# An antibody interface on a DUF4406 protein

The target was a DUF4406 domain-containing protein from Pseudoramibacter alactolyticus, possibly a single domain of it. Its site combined a helix, carrying both nonpolar and basic side chains, with the neighbouring loops. The binder was an antibody Fv.

Target sequence: MAEQRIYIVGKITGLPRAVYQRNFEVVEDRLKRKGYVVVNPVKMIAGIGEAVFTYDEIMRVCLAALKTCDAIYLTKGWEDSRGAKIEKAEALKRGLIILEA

Starting design: VH: DVQLQESGPSLVKPSQTLSLTCSVTGDSNPHSLYSWIRKFPGNRLEYMGYVYLEDDIFYNPSLKSRISITRDTSKNQYYLDLNSVTTEDTATYYCANMEKGYWGQGTLVTVSA VL: DIVLTQSPATLSVTPGNSVSLSCRASQSVDIDLHWYQQKSHESPRLLIKFASELLSGIPSRFSGSGSGTDFTLSINSVETEDFGMYFCQQSYSAPLTFGGGTKLEIK

The two are predicted to dock like this:
Amino acid sequence: MAEQRIYIVGKITGLPRAVYQRNFEVVEDRLKRKGYVVVNPVKMIAGIGEAVFTYDEIMRVCLAALKTCDAIYLTKGWEDSRGAKIEKAEALKRGLIILEA
Amino acid sequence: DVQLQESGPSLVKPSQTLSLTCSVTGDSNPHSLYSWIRKFPGNRLEYMGYVYLEDDIFYNPSLKSRISITRDTSKNQYYLDLNSVTTEDTATYYCANMEKGYWGQGTLVTVSA
Amino acid sequence: DIVLTQSPATLSVTPGNSVSLSCRASQSVDIDLHWYQQKSHESPRLLIKFASELLSGIPSRFSGSGSGTDFTLSINSVETEDFGMYFCQQSYSAPLTFGGGTKLEIK
């Protein structure tokens, strides 16, 4: 019941929405089957209506959600994304567990 | 400069498997997204599927169990297999990096007895 | 699947005149709508991404507009090299889909 909450960190910039949405969903399903509580930021931002927010505001929302987690999961290709680099840096600063794909 | 080139047979018989190779040069990013698209007679384009990284593969549900897309990272090659073809699979087949807008020249595959 | 409907199917124009090509989506695709040109015996060429972002090397006489379900490709002062097929393509939802195309031809 004290399950670990994991935030997914991955590439968004430069990928079609249809592709990165599916990539994050696949990772989310895999982690849930392993018993984790998963924060999928792509799904979260879509749910709050991303069109009304600036990039910086979206990043602040994502970092706030990340701060509630025990770990981050780095998907392959994360290093090609500026947002993912910021998220990893914040996770390291806060001593979160870093899981890699 | 990124170059894409499709290769494979130009004629396939019904019920056989259509197999194509996309050879990529000039793309050193191992995280690139590659897609297969086909163009039917009459100018209708159909998105067939993509591979992104080793474990993110998508197939258009219209092709479901008939399609397979794979890659060989060491050769920088992408493969399309389409099983149990019929004459309705006659088309020009393209590979593409759609996020960058790079397309191969296309290869016409005719399915005929 | 998101259906993209392009109109007109064929557009005849005298070089020097301006045209607009329409693409309508069956549901919102936000700005995830792209435009391609395809000339005979050539591969598709990406002109505009994300509704209005002109790719490097594409002439400024091309422009795009729209969001949601209604999108327009405009060509100001058509040149002889512009004749061919034009397709819209959405990347909002899988599977990615293409419109049926508009043929731009000399009047």
């Amino acid at each position: 019941m004290a399950e670990q909450r994991i935030y997914i960190v991955g590439k968004i910039t430069g990928l079609p929405r249809a592709v990165y949405q599916r990539n994050f969903e696949v990772v989310e399903d895999r982690l849930k089957r392993k018993g984790y509580v998963v924060v999928n930021p792509v799904k979260m931002i879509a749910g709050i209506g991303e069109a009304v927010f600036t990039y910086d505001e979206i990043m602040r929302v994502c970092l706030a959600a990340l701060k509630t987690c025990d770990a981050i999961y780095l998907t392959k290709g994360w290093e090609d994304s500026r947002g993912a680099k910021i998220e990893k840096a914040e996770a390291l600063k806060r001593g979160l567990i870093i899981l890699e794909a | 400069d990124v170059q894409l080139q499709e290769s494979g047979p130009s004629l396939v018989k019904p019920s056989q498997t259509l197999s194509l190779t996309c050879s990529v040069t000039g793309d050193s990013n191992p995280h690139s997204l590659y897609s297969w698209i086909r163009k039917f007679p009459g100018n209708r384009l159909e998105y067939m599927g993509y591979v992104y990284l080793e474990d993110d593969i998508f197939y258009n549900p219209s092709l479901k169990s008939r399609i397979s897309i794979t890659r060989d990272t060491s050769k920088n090659q992408y493969y399309l297999d389409l099983n149990s073809v019929t004459t309705e699979d006659t088309a020009t087949y393209y590979c593409a990096n759609m996020e960058k807008g790079y397309w191969g020249q296309g290869t016409l595959v005719t399915v005929s007895a | 699947d998101i259906v993209l409907t392009q109109s007109p199917a064929t557009l005849s124009v005298t070089p020097g005149n301006s045209v607009s090509l329409s693409c309508r989506a069956s549901q919102s695709v936000d700005i995830d709508l792209h435009w391609y040109q395809q000339k005979s015996h050539e591969s598709p060429r990406l002109l505009i991404k994300f509704a209005s972002e002109l790719l490097s090397g594409i002439p400024s006489r091309f422009s795009g507009s729209g969001s949601g379900t209604d999108f327009t490709l405009s060509i100001n002062s058509v040149e002889t090299e512009d004749f061919g097929m034009y397709f819209c393509q959405q990347s909002y939802s899988a599977p990615l889909t293409f419109g049926g195309g508009t043929k731009l031809e000399i009047k």

Every structure, and every verdict on whether an edit helped or harmed binding, came from computation rather than measurement. Numbering is sequential along each chain. Binder residues are labelled heavy or light, and all others belong to the target. Each mutant was made from and compared with the reference, the best design so far, initially the starting design.

## The heavy chain along the target helix

The first mutant was heavy N29M/D55Y/D56M. Heavy Asn29 had grazed Lys11 and Asp80, heavy Asp55 had formed a salt bridge with Arg30, and heavy Asp56 had paired with Arg22 and hydrogen-bonded to Asn23. The mutant ranked far lower, with no reliable binding mode. Removing two carboxylates from a basic surface was a plausible cause, although their separate costs were unknown.

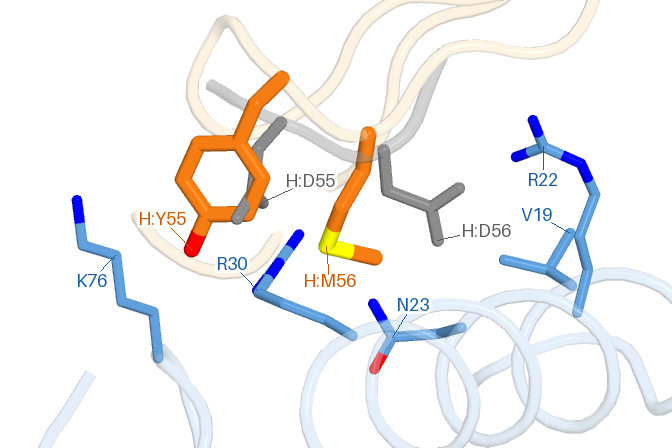
Heavy D55Y/D56M overlaid on the reference pose near target Arg22, Asn23 and Arg30, with old side chains gray, new ones orange and target residues blue. In every panel, a dashed line is a polar contact in that particular model; a bond that most other predictions lack is treated as absent in the text.

Heavy Y50Q/F58Y altered two aromatic residues: heavy Tyr50 had rested on Val19 and heavy Phe58 on Arg22. Predicted affinity fell sharply, and the complex could not be modelled with confidence. Glutamine probably covered the valine poorly, though the hydroxyl added at heavy position 58 may also have mattered.

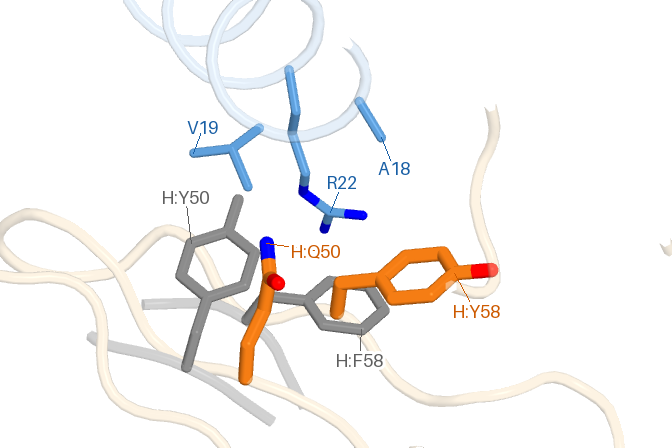
Heavy Y50Q/F58Y beside target Ala18, Val19 and Arg22.

## The nonpolar patch around Leu15

Heavy Y52S/E99W came with light D32Y. Heavy Tyr52 had packed against Leu15, heavy Glu99 against Gly14, and light Asp32 had formed a salt bridge with Arg17. The combination was predicted to be strongly deleterious and gave no dependable pose. Serine may have left Leu15 uncovered, or tryptophan may have crowded the loop at Gly14.

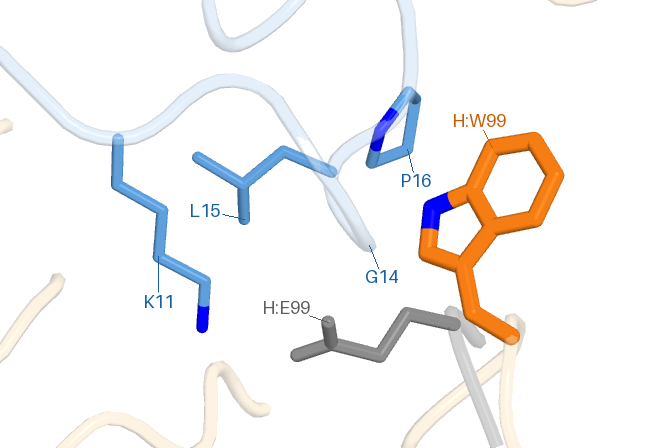
Heavy E99W overlaid on the reference pose near target Lys11, Gly14, Leu15 and Pro16.

The next mutant, heavy Y52R/I57L with light D32N, changed the same partners of Leu15 and Arg17, plus heavy Ile57, whose backbone had hydrogen-bonded to Arg22. It ranked far lower, and its placement was uncertain. Leucine could in principle have kept a backbone bond, so suspicion fell more on arginine, a charged replacement for a ring lying against a hydrocarbon side chain.

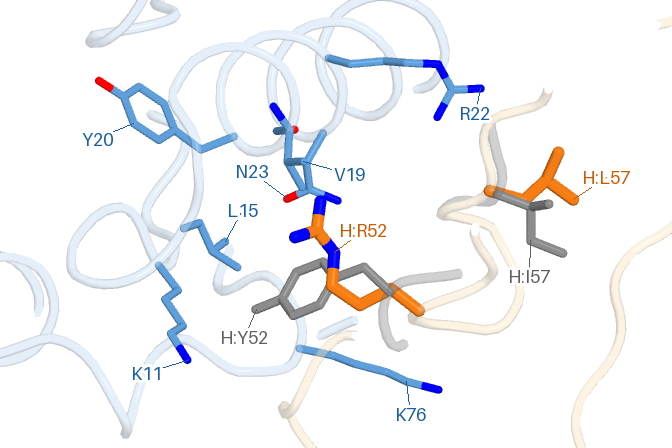
Heavy Y52R/I57L overlaid on the reference pose near target Leu15, Val19 and Arg22.

Heavy Y52K/D56A with light S91G changed the ring on Leu15, the acid on Arg22, and a serine that had packed on Pro16 and shared a backbone hydrogen bond with Ala18. Predicted affinity dropped steeply, and no convincing complex emerged. Adding a positive charge while deleting a negative one probably suited this basic site badly, and glycine may have loosened the light-chain loop.

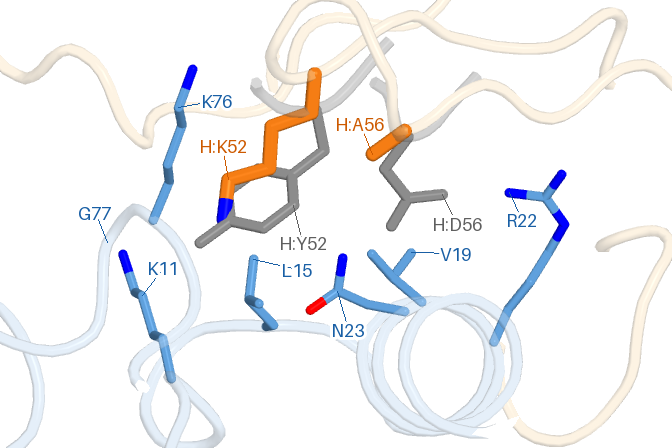
Heavy Y52K/D56A overlaid on the reference pose near target Leu15, Arg22 and Asn23.

In heavy L33V/Y52H with light A94R, the edits reached heavy Leu33, which had spanned Leu15, Pro16 and Val19, its fellow Leu15 contact heavy Tyr52, and light Ala94, which had brushed Ala18. This mutant also ranked far lower and lacked a trustworthy pose. Two smaller side chains may have underfilled the patch. Four replacements for heavy Tyr52 had now fared badly, though none was tested alone.

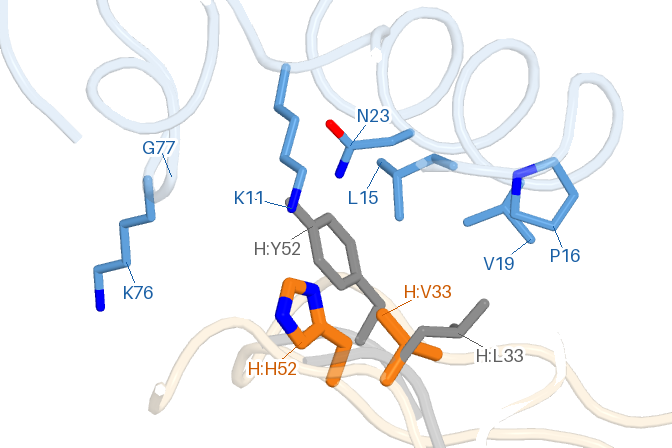
Heavy L33V/Y52H overlaid on the reference pose near target Leu15, Pro16 and Val19.

## The flanks at Lys76 and Arg17, and the helix between

Heavy L53R with light Y92V replaced a leucine lying against Lys76 and a tyrosine lying against Arg17. The pair was predicted to be highly deleterious, leaving the binding mode unresolved. Arginine may have repelled the lysine, while valine offered Arg17 much less surface than a ring.

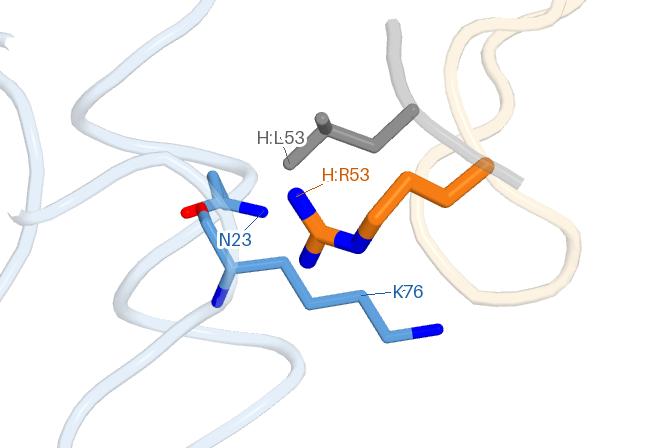
Heavy L53R overlaid on the reference pose near target Asn23 and Lys76.

Heavy Y50F/D56N with light Y92L made milder changes to the residues facing Val19, Arg22 and Asn23, and Arg17, respectively. The mutant ranked lower. Heavy Phe50 still covered Val19, and light Leu92 packed on Arg17 and added a backbone hydrogen bond with Ala18. Heavy Asn56 kept the bond to Asn23 but could not form the salt bridge with Arg22. That lost charge pair was the likeliest explanation.

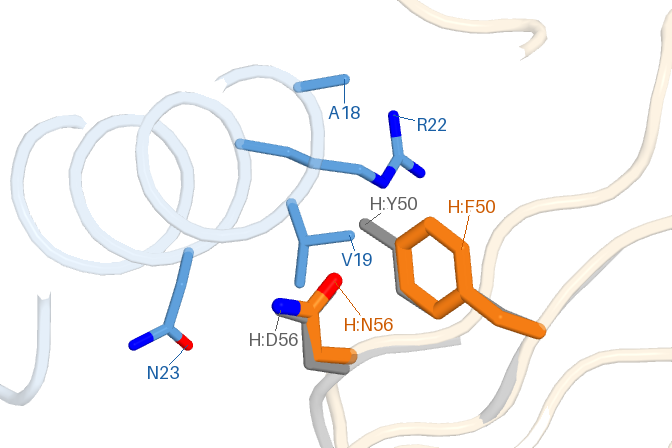
Heavy Y50F/D56N beside target Val19, Arg22 and Asn23.

Heavy L53Y with light A94Y put tyrosines in place of the leucine on Lys76 and the alanine at the fringe of Ala18. Predicted affinity fell a long way, with no credible pose. One or both sites may have lacked room for a ring.

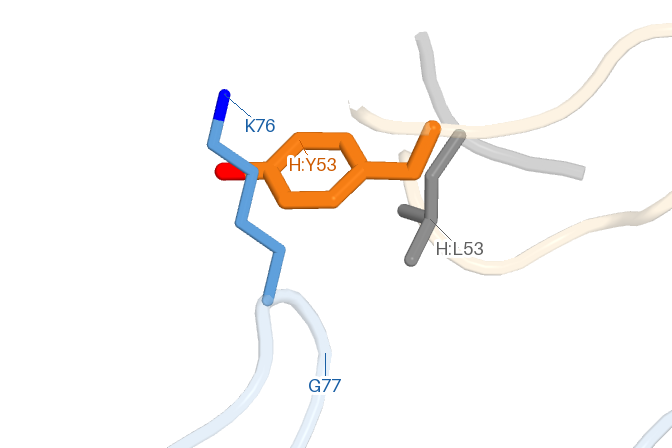
Heavy L53Y overlaid on the reference pose near target Lys76 and Gly77.

Heavy L33I/Y50E/I57Q altered the leucine on Leu15, Pro16 and Val19, the tyrosine on Val19, and the isoleucine whose backbone bonded to Arg22. It ranked far below the reference and could not be placed reliably. A carboxylate against Val19 would be costly to bury, which suggested that the site's basic character did not make acids welcome everywhere.

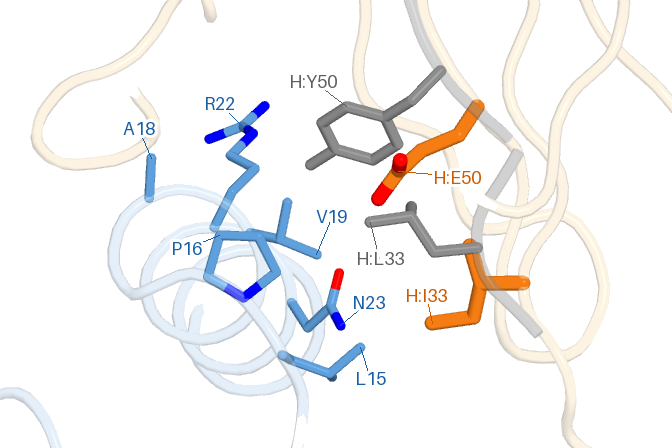
Heavy L33I/Y50E/I57Q beside target Leu15, Pro16, Val19 and Arg22.

## The start of the helix and its neighbouring loops

Heavy S32A was combined with light I31N/D32Y. Neither heavy Ser32 nor light Ile31 had touched the target consistently, whereas light Asp32 had packed and paired with Arg17. Predicted affinity rose, and this mutant became the reference.

Light Tyr32 packed on both Arg17 and Tyr20 and hydrogen-bonded to the latter, while the other two edited residues still made no steady contact. Light Phe50 gained packing on Gly14, and light Tyr92 a backbone hydrogen bond to Arg17. The salt bridges from light Asp30 to Arg17 and heavy Asp55 to Arg30 disappeared. Broader aromatic contact apparently outweighed the lost charge pairs, although the other edits may have helped by shaping their loops. Light D32Y had also appeared with heavy Y52S/E99W, which suggested that those partners had caused the earlier fall.

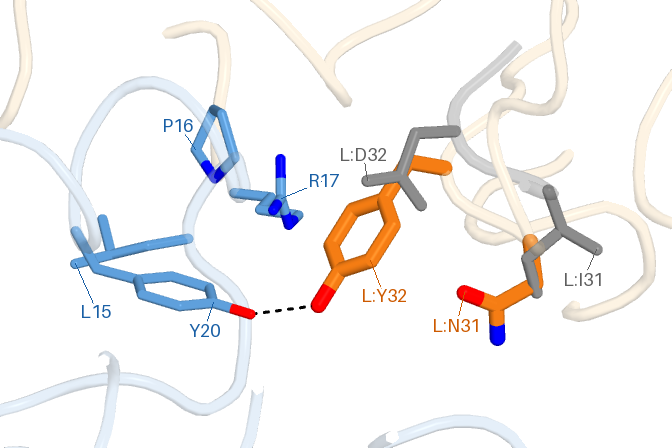
Light I31N/D32Y beside target Pro16, Arg17 and Tyr20.

On this new reference, heavy Y50F/D56S with light Y92W changed the ring on Val19, the acid paired with Arg22, and the tyrosine on Arg17. The set was predicted to be strongly deleterious. The antibody adopted a different pose, with heavy Phe50 against Phe53, Glu57 and Val61, heavy Ser56 without a steady partner, and light Trp92 just reaching Thr54. Losing the Arg22 salt bridge may have helped dislodge it.

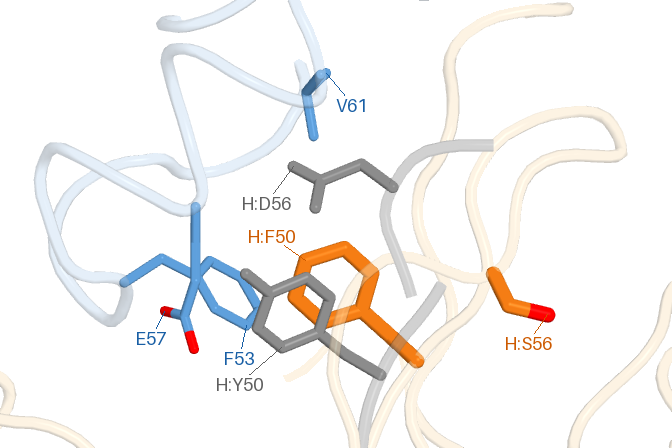
Heavy Y50F/D56S near target Phe53, Glu57 and Val61, with the reference binder overlaid on the new pose.

Heavy Y50L/F58Y with light Y92S again changed the rings on Val19 and Arg17, along with heavy Phe58, which now only skimmed Arg22. The mutant ranked far lower and yielded no well-defined complex. Giving up two aromatic rings probably removed too much packing surface.

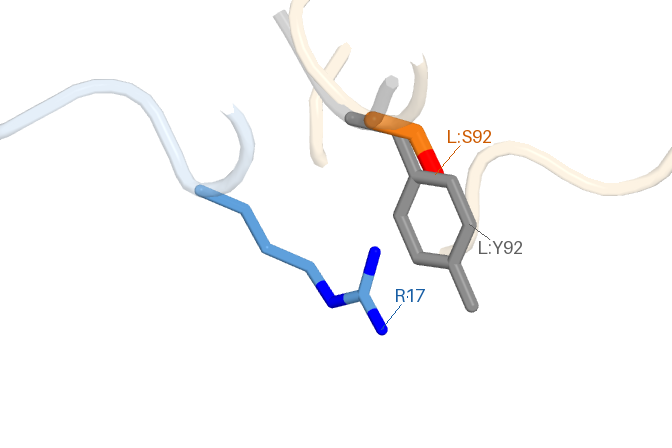
Light Y92S overlaid on the reference pose near target Arg17.

Heavy I57W/E99V came with light A94I. Heavy Ile57 had made its backbone bond to Arg22, light Ala94 had grazed Ala18, and heavy Glu99 had packed on Gly14 and, in this reference, paired with Lys11. Predicted affinity fell heavily, and the pose was indeterminate. Valine could not neutralize Lys11, and the added bulk elsewhere may have compounded the loss.

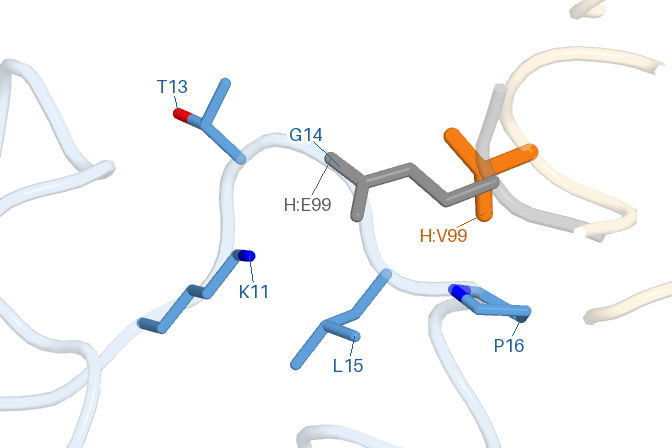
Heavy E99V beside target Lys11, Gly14 and Leu15.

Heavy L53G with light D30I replaced the leucine on Lys76 and an aspartate that had been left near the like-charged Glu50 without its Arg17 partner. The mutant ranked higher and was adopted as the reference.

Light Ile30 packed on Glu50 and Ala51, plausibly turning repulsion into useful contact. Heavy Gly53 had no steady partner, so the leucine's packing appeared dispensable. Heavy Asp56 gained packing on Arg22, while heavy His31 lost Gly77 and heavy Lys100 came close to the like-charged Lys11. The contributions of the two edits could not be separated.

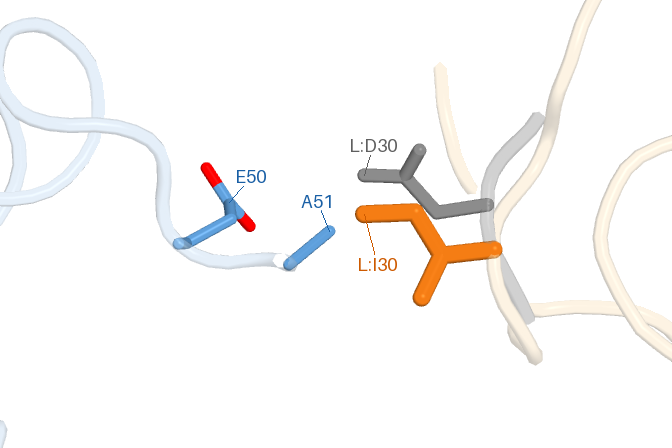
Light D30I beside target Glu50 and Ala51.

## The interface as a whole

The best design carried heavy S32A/L53G and light D30I/I31N/D32Y. It ranked far higher than the starting design, and its predicted interface was of moderate confidence.

Final design: VH: DVQLQESGPSLVKPSQTLSLTCSVTGDSNPHALYSWIRKFPGNRLEYMGYVYGEDDIFYNPSLKSRISITRDTSKNQYYLDLNSVTTEDTATYYCANMEKGYWGQGTLVTVSA VL: DIVLTQSPATLSVTPGNSVSLSCRASQSVINYLHWYQQKSHESPRLLIKFASELLSGIPSRFSGSGSGTDFTLSINSVETEDFGMYFCQQSYSAPLTFGGGTKLEIK

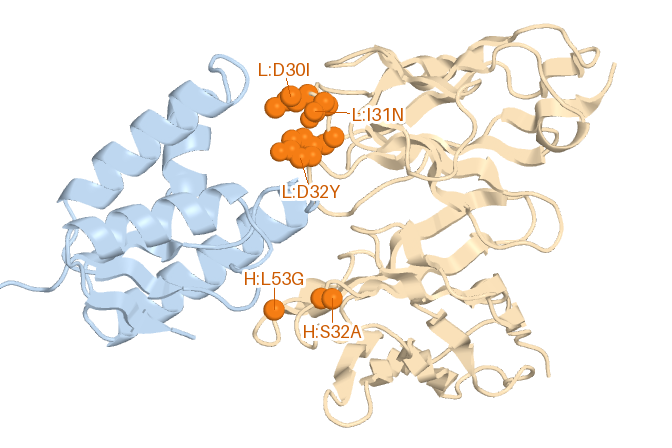
The final complex, with the target pale blue, the binder pale orange and side chains that differ from the start as orange spheres.

The predictions favored a nonpolar centre, with heavy Leu33, Tyr50 and Tyr52 covering Leu15, Pro16 and Val19. Around it they favored acids facing basic residues: heavy Asp56 at Arg22, heavy Glu99 at Lys11 and, in the final model, heavy Glu54 at Arg30. Arg17 was better served by light Tyr32 and Tyr92, with the former also reaching Tyr20, and light position 30 suited a nonpolar side chain against Glu50 and Ala51. Backbone hydrogen bonds from heavy Ile57 and light Ser91 completed the interface.

Because edits always came in groups, these preferences remained inferences. The predictions argued against polar or charged replacements in the nonpolar centre, neutralizing heavy Asp56, large side chains at heavy position 53 or light position 94, and an unpaired acid beside the target's Glu50.